The target is a bacterial BioF2-like acetyltransferase domain-containing protein, possibly just one domain of it.

Target sequence: MIEYNVRRIGFNFKNILFSDPYDVPNCDQSQIISYKNMATDQVKLVSKTPIIRLNKPINNIYANFNKTTRNEINRSQSVKELLFEIDSKSYDDFYNLYLDFEKRKNRLSQIPKLNDLRNNSRLFIARYKGKCISAILCYDDQRMFRANIICSVRLQDDDKDLNKIISYSSRRLIYEICDFGIKNNYKFFDLGEICEDIYSDVYNITKFKLNFSNELVESIHYYKIYNPILKILALILNKKYF

Starting minibinder sequence: DDDDDDDDEKKDRALHPLLVTLVIIIVLYKKGKLTKKQAKKLWKKNNKLAKKLGAENSEIYRDLNAKFGRFFR

Here is the predicted structure of the unmutated complex.
């Protein structure tokens, strides 16, 4: 189980992962992300997420990746000066990459602070010629992973070789997360929820995730507001949760 | 870097009492404990305080104000 607090609009929100739903003390609203669909009085949103089970050899997991992905992972091994940091501590380099990535996607308005992202996390970085070019930050409760942030440097229209290296790196990072998880007896790697809207930039990440797994499971978000003032605010704003 | 975070933190902390006050005004009005004129007066006072505290332009405060204005027409 992972928990952390987020302060928004003067209220205390508690976010919980890898837990069944329960009434969370000492907060104004809770969000619980679970893999179990349970009867509850909490607002329930059901989503789909691809998972990779880690109770098998790395070669069996690798064989289940699509052919193009396997080829790109293999090619990553031949790229000079391409190095991978497993369980990296280079959070500042990651955060600079993440900020640049969100700026290009016009999603700067509510970026979490680095210290909040750092807690209960595991970081995986690809470096090319010393520069962080791709990263995956995971939620990690020491039993299972869930991808939080998947980001990379901007593709260059005039540098096809670099674009290939970025692609190899992102795919190799998934392989390295799985290998780390197997070696450390993790249950599964959750690639993160998918979006079926084909018109958004989020659909590209959905296609990326589906290259590695066709096992879709339910990811359920449970929301509950405990503060009476926040309940009334939600009603005025025609919201079920914040 | 730290200066920008501090300013956002001050504005976020200022939002709490401003939002709570608006909720209380509408609840008291709906219960018949405030007249329309009294509720509008308190709402204007809250907006003046939000401007003084630099919080009036936050997205949630503006959205709540828009819904509040339609409520008292």
């Amino acid at each position: 189980m992972i928990e952390y607090n987020v302060r928004r609009i003067g209220f205390n929100f508690k976010n919980i992962l890898f837990s069944d739903p329960y009434d969370v003390p000492n907060c104004d609203q809770s969000q619980i992300i679970s893999y179990k669909n349970m009867a509850t009085d909490q607002v329930k949103l059901v989503s789909k997420t691809p998972i990779i089970r880690l109770n098998k050899p790395i070669n069996n997991i690798y064989a289940n990746f699509n052919k193009t992905t396997r080829n790109e992972i293999n090619r990553s091994q031949s790229v000079k000066e391409l190095l991978f940091e497993i369980d990296s501590k280079s959070y500042d380099d990651f955060y600079n990459l993440y900020l640049d990535f969100e700026k290009r996607k016009n999603r700067l308005s509510q970026i979490p602070k680095l210290n909040d992202l750092r807690n209960n996390s595991r970081l995986f970085i690809a470096r090319y010629k010393g520069k962080c070019i791709s990263a995956i930050l995971c939620y990690d409760d020491q039993r299972m992973f869930r991808a939080n942030i998947i980001c990379s440097v901007r593709l260059q229209d005039d540098d096809k070789d670099l674009n290939k290296i970025i692609s190899y790196s992102s795919r190799r990072l998934i392989y390295e997360i799985c290998d780390f998880g197997i070696k450390n007896n993790y249950k599964f790697f959750d690639l993160g929820e998918i979006c079926e809207d084909i018109y958004s930039d989020v659909y590209n990440i959905t296609k990326f995730k589906l290259n590695f797994s066709n096992e879709l499971v339910e990811s359920i978000h449970y929301y509950k507001i405990y503060n009476p003032i926040l309940k009334i605010l939600a009603l005025i704003l025609n919201k079920k949760y914040f | 870097d730290d200066d920008d975070d501090d300013d956002d933190e001050k504005k976020d902390r200022a939002l709490h009492p401003l939002l709570v006050t608006l909720v209380i005004i509408i609840v008291l009005y709906k219960k018949g404990k405030l007249t329309k004129k009294q509720a509008k007066k308190l709402w204007k006072k809250n907006n003046k305080l939000a401007k003084k505290l630099g919080a009036e332009n936050s997205e949630i405060y503006r959205d709540l104000n828009a819904k509040f204005g339609r409520f008292f027409r």

All structures and binding changes here are computed predictions rather than measurements.

Does the binder mutation L19A improve predicted binding to the target? No, it is a large regression. In the starting design, L19 sits in the binder's first helix and packs against target I9, a hydrophobic loop residue. The mutant has no reliable docked arrangement. Alanine is probably too short to cover I9, and the starting design remains the running best.

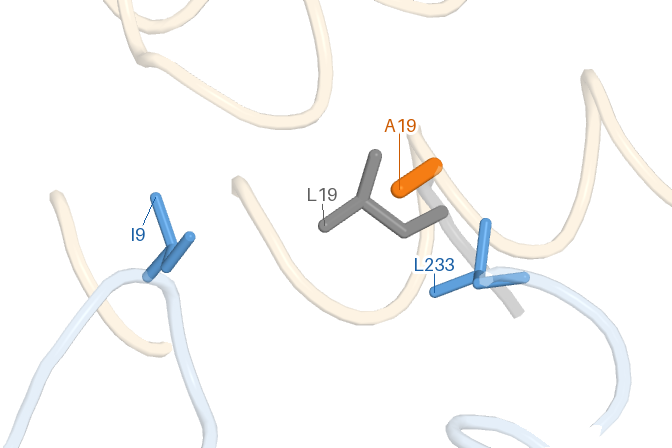
L19A beside target I9 and L233, with the old side chain gray, the new one orange and target residues blue. The close-ups each come from a single predicted structure, whose polar contacts are dashed; only those that persist from model to model count as bonds in the text.

Is the mutant with D12M, V23L, V27D and I60H a weaker or stronger partner? Much weaker, the prediction suggests. Binder D12 hydrogen-bonds to the backbone of target I9, which methionine's side chain cannot do. The other three positions meet hydrophobic target residues: V23 touches I229, I232 and L233, V27 touches I232, and I60, in the third helix, touches I9, L237 and F242. Aspartate and histidine may suit that surface poorly, but the mutant cannot be placed with confidence and no single cause stands out.

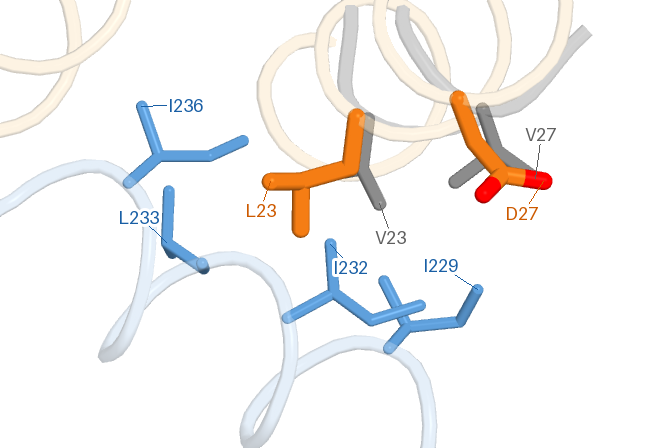
V23L and V27D, overlaid on the earlier pose, with target I229, I232, L233 and I236.

Would you keep H16M or drop it? Drop it; predicted binding suffers. Binder H16, in the first helix, lies against target G10 and F11 and hydrogen-bonds to the G10 backbone. Methionine preserves the packing but loses the bond, which suggests that this loop rewards a polar partner.

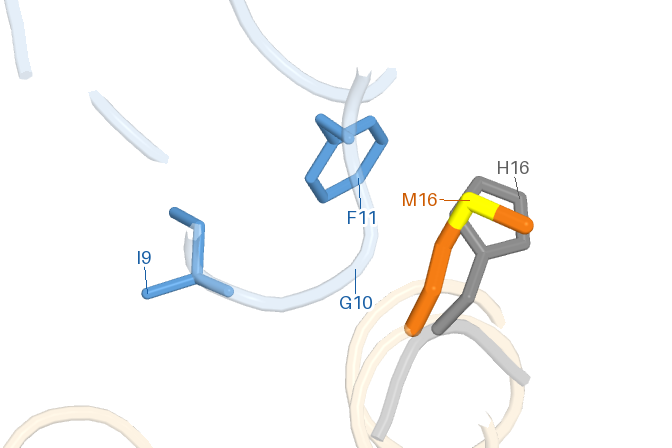
H16M beside target I9, G10 and F11.

If D1S, D6T and F68L went into the binder, would the complex be more or less stable? More stable, by prediction. Positions 1 and 6 lie near the binder's N-terminus and 68 in its third helix, and none touches the target consistently before or after. Binder D12 gains packing against target R8, so the benefit may be indirect, though the contacts do not reveal which mutation is responsible. This mutant becomes the running best.

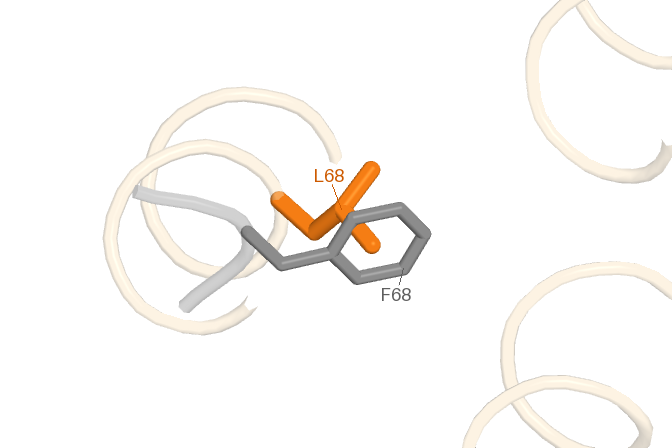
F68L, with no target residue close enough to draw.

Does combining E9Y, D12Q, H16L and D63I improve predicted binding? No, it falls sharply. Binder E9 and D63 only graze target K113 and L237, respectively, while binder D12 and H16 hydrogen-bond to the backbone of target I9 and G10. Leucine cannot supply histidine's bond, and glutamine changes both reach and charge at 12. Either could contribute, but the mutant yields no dependable pose to inspect.

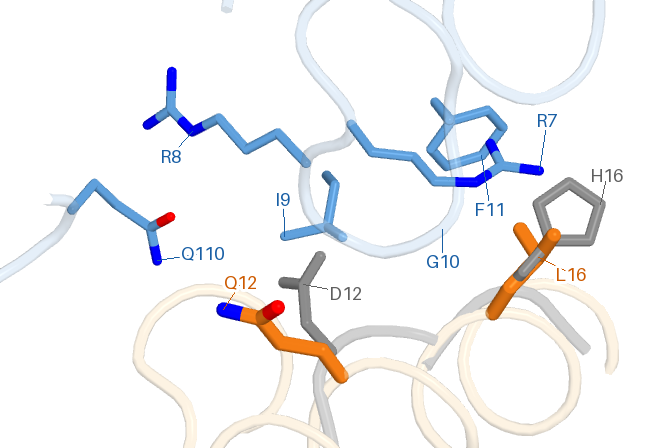
H16L and D12Q near target R7 through F11 and Q110.

Is the mutant with D12N, D63V, L64I and K67L a weaker or stronger partner? Far weaker, it appears from the model, which cannot settle on a placement. Binder L64 packs against target L233, I236 and L237, and binder K67 against the last two. The replacements in this third helix are all hydrophobic, but valine and isoleucine branch near the backbone and favor helices less than leucine does. The charge lost at binder 12, beside target R8, is another possible cause.

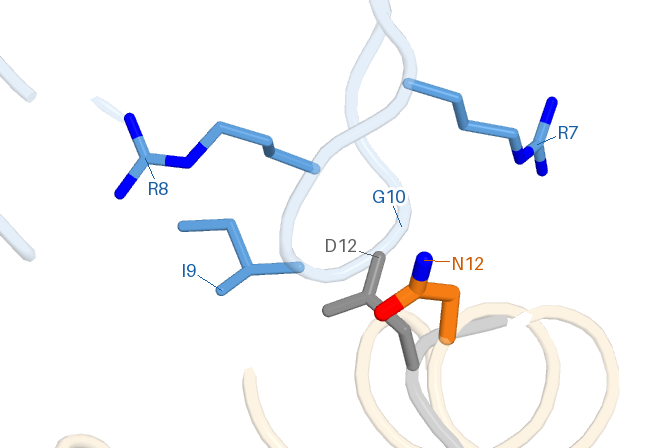
D12N, overlaid on the earlier pose, with target R7, R8, I9 and G10.

Would you keep or drop the mutant with S1W, H16F, V23L and L64M? Drop it; predicted binding suffers badly, and the docking becomes uncertain. Binder S1 has no stable contact to lose, but phenylalanine at 16 cannot hydrogen-bond to target G10. Binder V23 and L64 both meet target L233, and reshaping them together may spoil the fit. These effects cannot be separated.

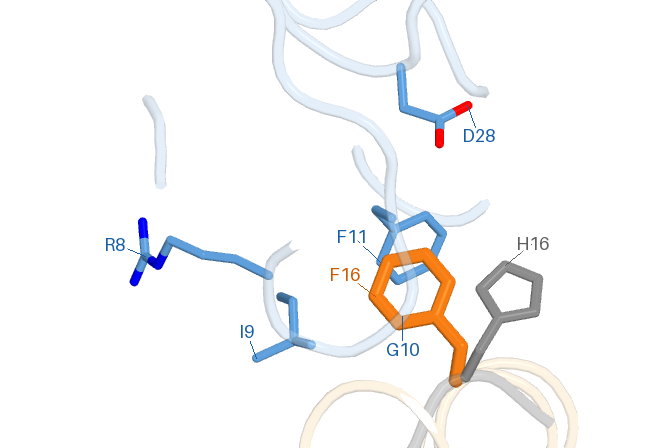
H16F, overlaid on the earlier pose, with target R8 through F11 and D28.

With H16Y, I26M and K67W, would the complex be more or less stable? Much less stable, according to the prediction. Tyrosine can hydrogen-bond, but its hydroxyl reaches farther than the histidine nitrogens available to target G10. Binder I26 and K67 both rest against target I236, where tryptophan would add considerable bulk. Crowding is plausible, although there is no trustworthy pose to confirm it.

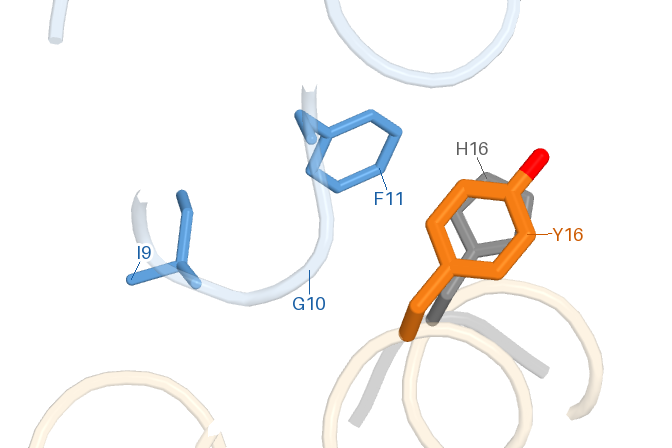
H16Y beside target I9, G10 and F11.

Does I26Y represent an improvement in predicted binding? Yes, an improvement. Isoleucine at this first-helix position touches only target I236, whereas tyrosine spans I232 and I236, probably because its broad ring covers more of the hydrophobic helix face. Elsewhere, binder H16 gains a hydrogen bond to the target I9 backbone, and binder D63 and L68 now pack against target L237 and I236, respectively. I26Y joins the running best.

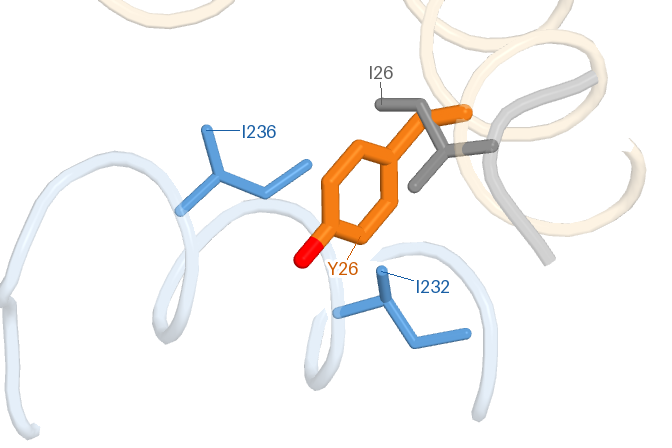
I26Y beside target I232 and I236.

Is the mutant with E9D, L15Y, D63Y and L64D a weaker or stronger partner? Much weaker in the model, with no convincing pose. In the running best, binder E9 forms a salt bridge with target K113, which the shorter aspartate may not reach. Tyrosines add bulk at binder 15 and 63, beside target I9 and L237. L64D is a likely liability because it puts a charge against target L233, I236 and L237, but it is not tested alone.

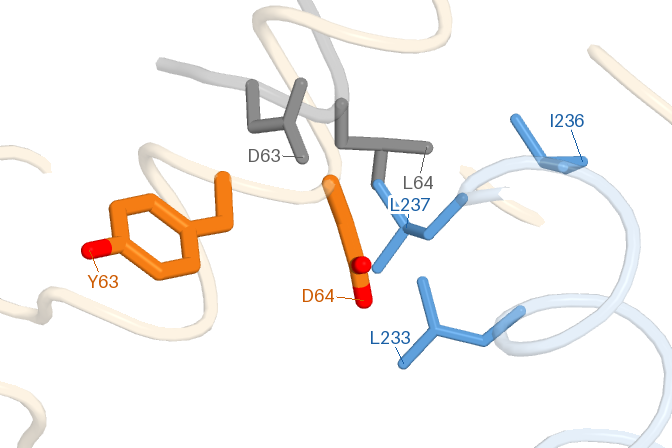
L64D and D63Y, overlaid on the earlier pose, with target L233, I236 and L237.

Would you keep or drop the combination of V23A, D63N and L64K? Drop it; predicted binding falls steeply, and no reliable complex emerges. Alanine offers less surface to target I229, I232 and L233, asparagine removes a charge beside target L237, and lysine introduces one where binder L64 fits against the hydrophobic helix. Both a cavity and a buried charge could be costly.

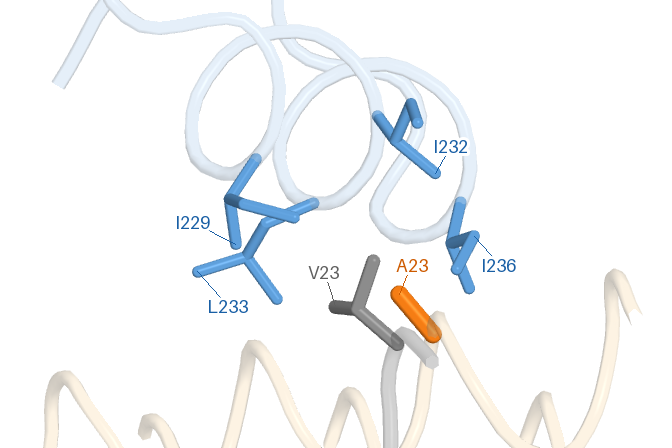
V23A, overlaid on the earlier pose, with target I229, I232, L233 and I236.

If L49A went into the binder, would the complex be more or less stable? About equally stable, by prediction. Position 49 lies in the binder's second helix, and neither side chain makes lasting contact with the target, which likely explains the indifference. The running best keeps L49.

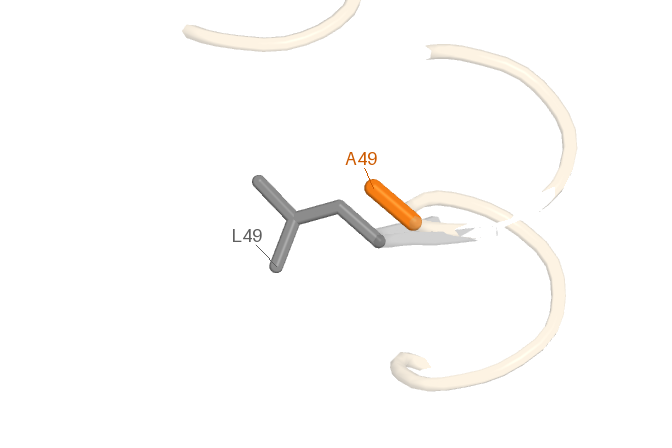
L49A, with no target residue close enough to draw.

Does D12E improve predicted binding? No; it is neither clearly better nor worse. Glutamate retains the negative charge and the packing against target I9, but the hydrogen bonds from binder positions 12 and 16 to the I9 backbone both disappear. Those particular bonds therefore seem dispensable here. The running best keeps D12.

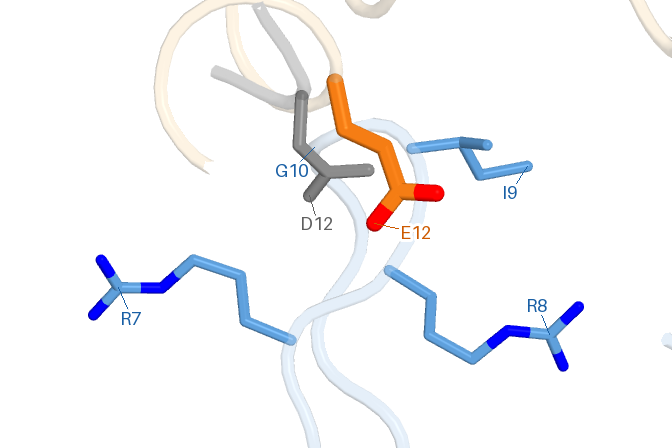
D12E beside target R7, R8, I9 and G10.

Is H16V a weaker or stronger partner? Weaker, the model indicates. Valine still packs against target G10 and F11, but loses histidine's hydrogen bonds to the I9 and G10 backbone. Binder D12 also loses its bond to target I9, while binder L19 and D63 lose their packing against target I9 and L237. As with methionine, hydrophobic contact alone seems insufficient at 16, so histidine stays.

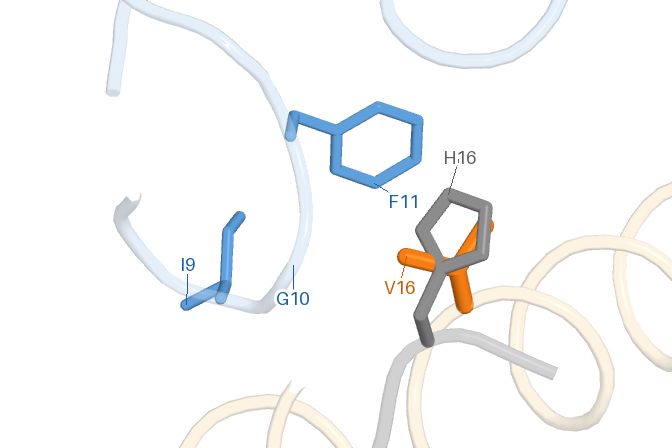
H16V beside target I9, G10 and F11.

Would you keep or drop the mutant with S1G, D8R, I60L and F71V? Keep it; predicted binding improves. Binder positions 1 and 71 make no regular target contact in either form. L60 retains target I9 and L237 but loses F242, and the binder's new R8 sits near the target's own R8, a pairing of like charges. These contacts do not explain the gain, and no one mutation can claim it. All four enter the running best.

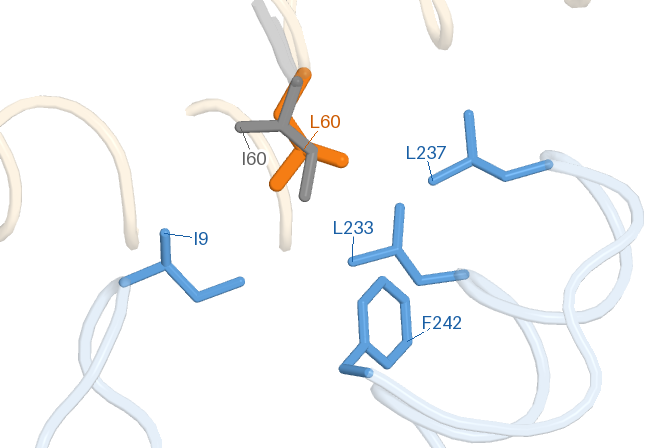
I60L beside target I9, L233, L237 and F242.

With D12S, L64G and K67E, would the complex be more or less stable? Far less stable, as modelled, and the binder docks differently. Binder S12 no longer holds target I9. Binder G64 gives up leucine's packing against target L233, I236 and L237 and merely brushes P228, I229 and I232. Binder E67 leaves target I236 and L237 to hydrogen-bond with N227 and pack against N227, P228 and I229. The new contacts apparently cannot make up for the lost ones.

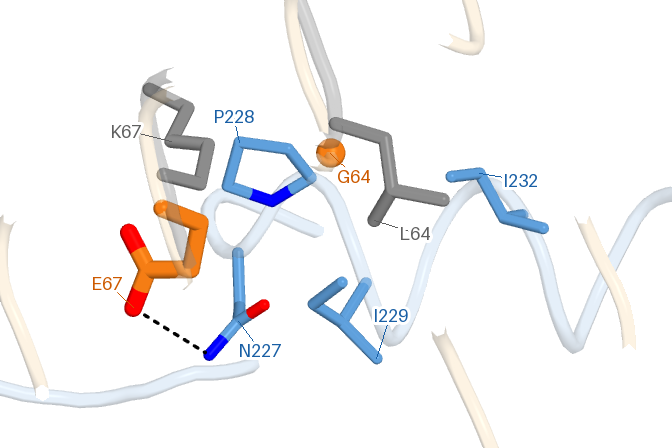
K67E and L64G, with the old binder overlaid on the new pose, near target N227, P228, I229 and I232.

Does the mutant with R8D, L15Y and L19Y improve predicted binding? No, it is a large regression, with no credible placement. Reversing the binder's charge at 8 should remove repulsion from target R8. However, binder L19 packs against target I9 and binder L15 skims it, so two tyrosines may crowd that residue. The effect of R8D alone remains unknown.

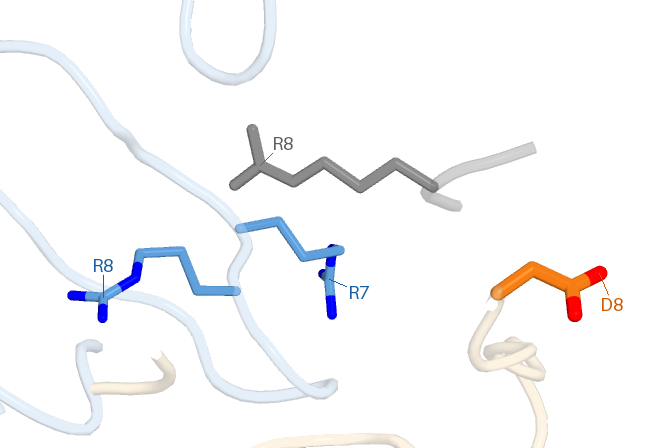
R8D, overlaid on the earlier pose, with target R7 and R8.

Is the mutant with L19A, Y26L and W43H a weaker or stronger partner? Much weaker by prediction, and its position is unresolved. It shortens the side chain facing target I9 and removes the ring spanning target I232 and I236. Binder W43, in the second helix, has no persistent target contact. L19A was very damaging alone and could account for this result too.

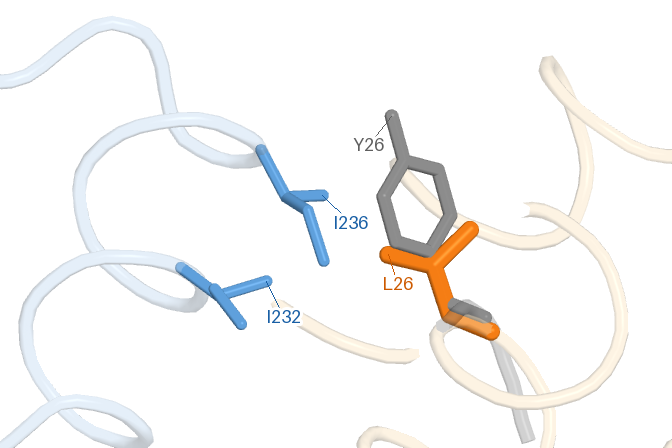
Y26L, overlaid on the earlier pose, with target I232 and I236.

The best design overall carries D1G, D6T, D8R, I26Y, I60L, F68L and F71V. Its interface is modelled with confidence, and it is predicted to bind far better than the starting design.

Final sequence: GDDDDTDREKKDRALHPLLVTLVIIYVLYKKGKLTKKQAKKLWKKNNKLAKKLGAENSELYRDLNAKLGRVFR

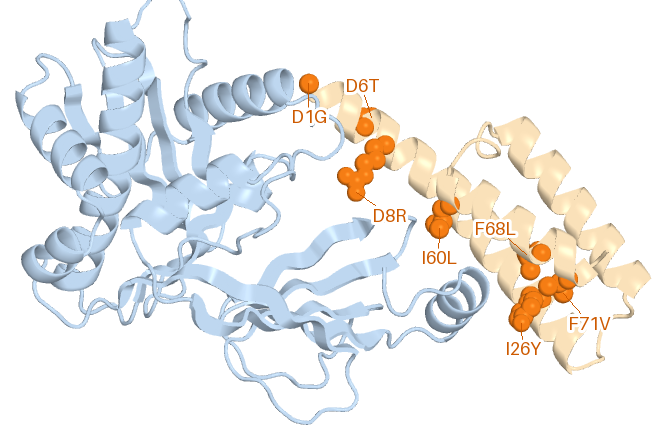
The final complex, with the target pale blue, the binder pale orange and side chains that differ from the start as orange spheres.

The predictions favor a binder that grips two parts of this target. At the target's I9 to F11 loop, they favor leucine at binder 19 for packing and histidine at 16 for both packing and backbone hydrogen bonding. Aspartate and glutamate serve about equally at binder 12, and binder E9 supplies a nearby salt bridge to target K113.

Along the target's hydrophobic helix, from I229 to L237, the favored design presents V20, V23, V27, L60, L64 and L68, with D63 and K67 also packing there. Tyrosine outperforms isoleucine at binder 26, where it reaches both target I232 and I236.

The clearest things to avoid are alanine at binder 19 and purely hydrophobic replacements at 16. Charges or very small residues at binder 23, 27 or 64 also look risky where tried, although that evidence comes only from mutants with several changes.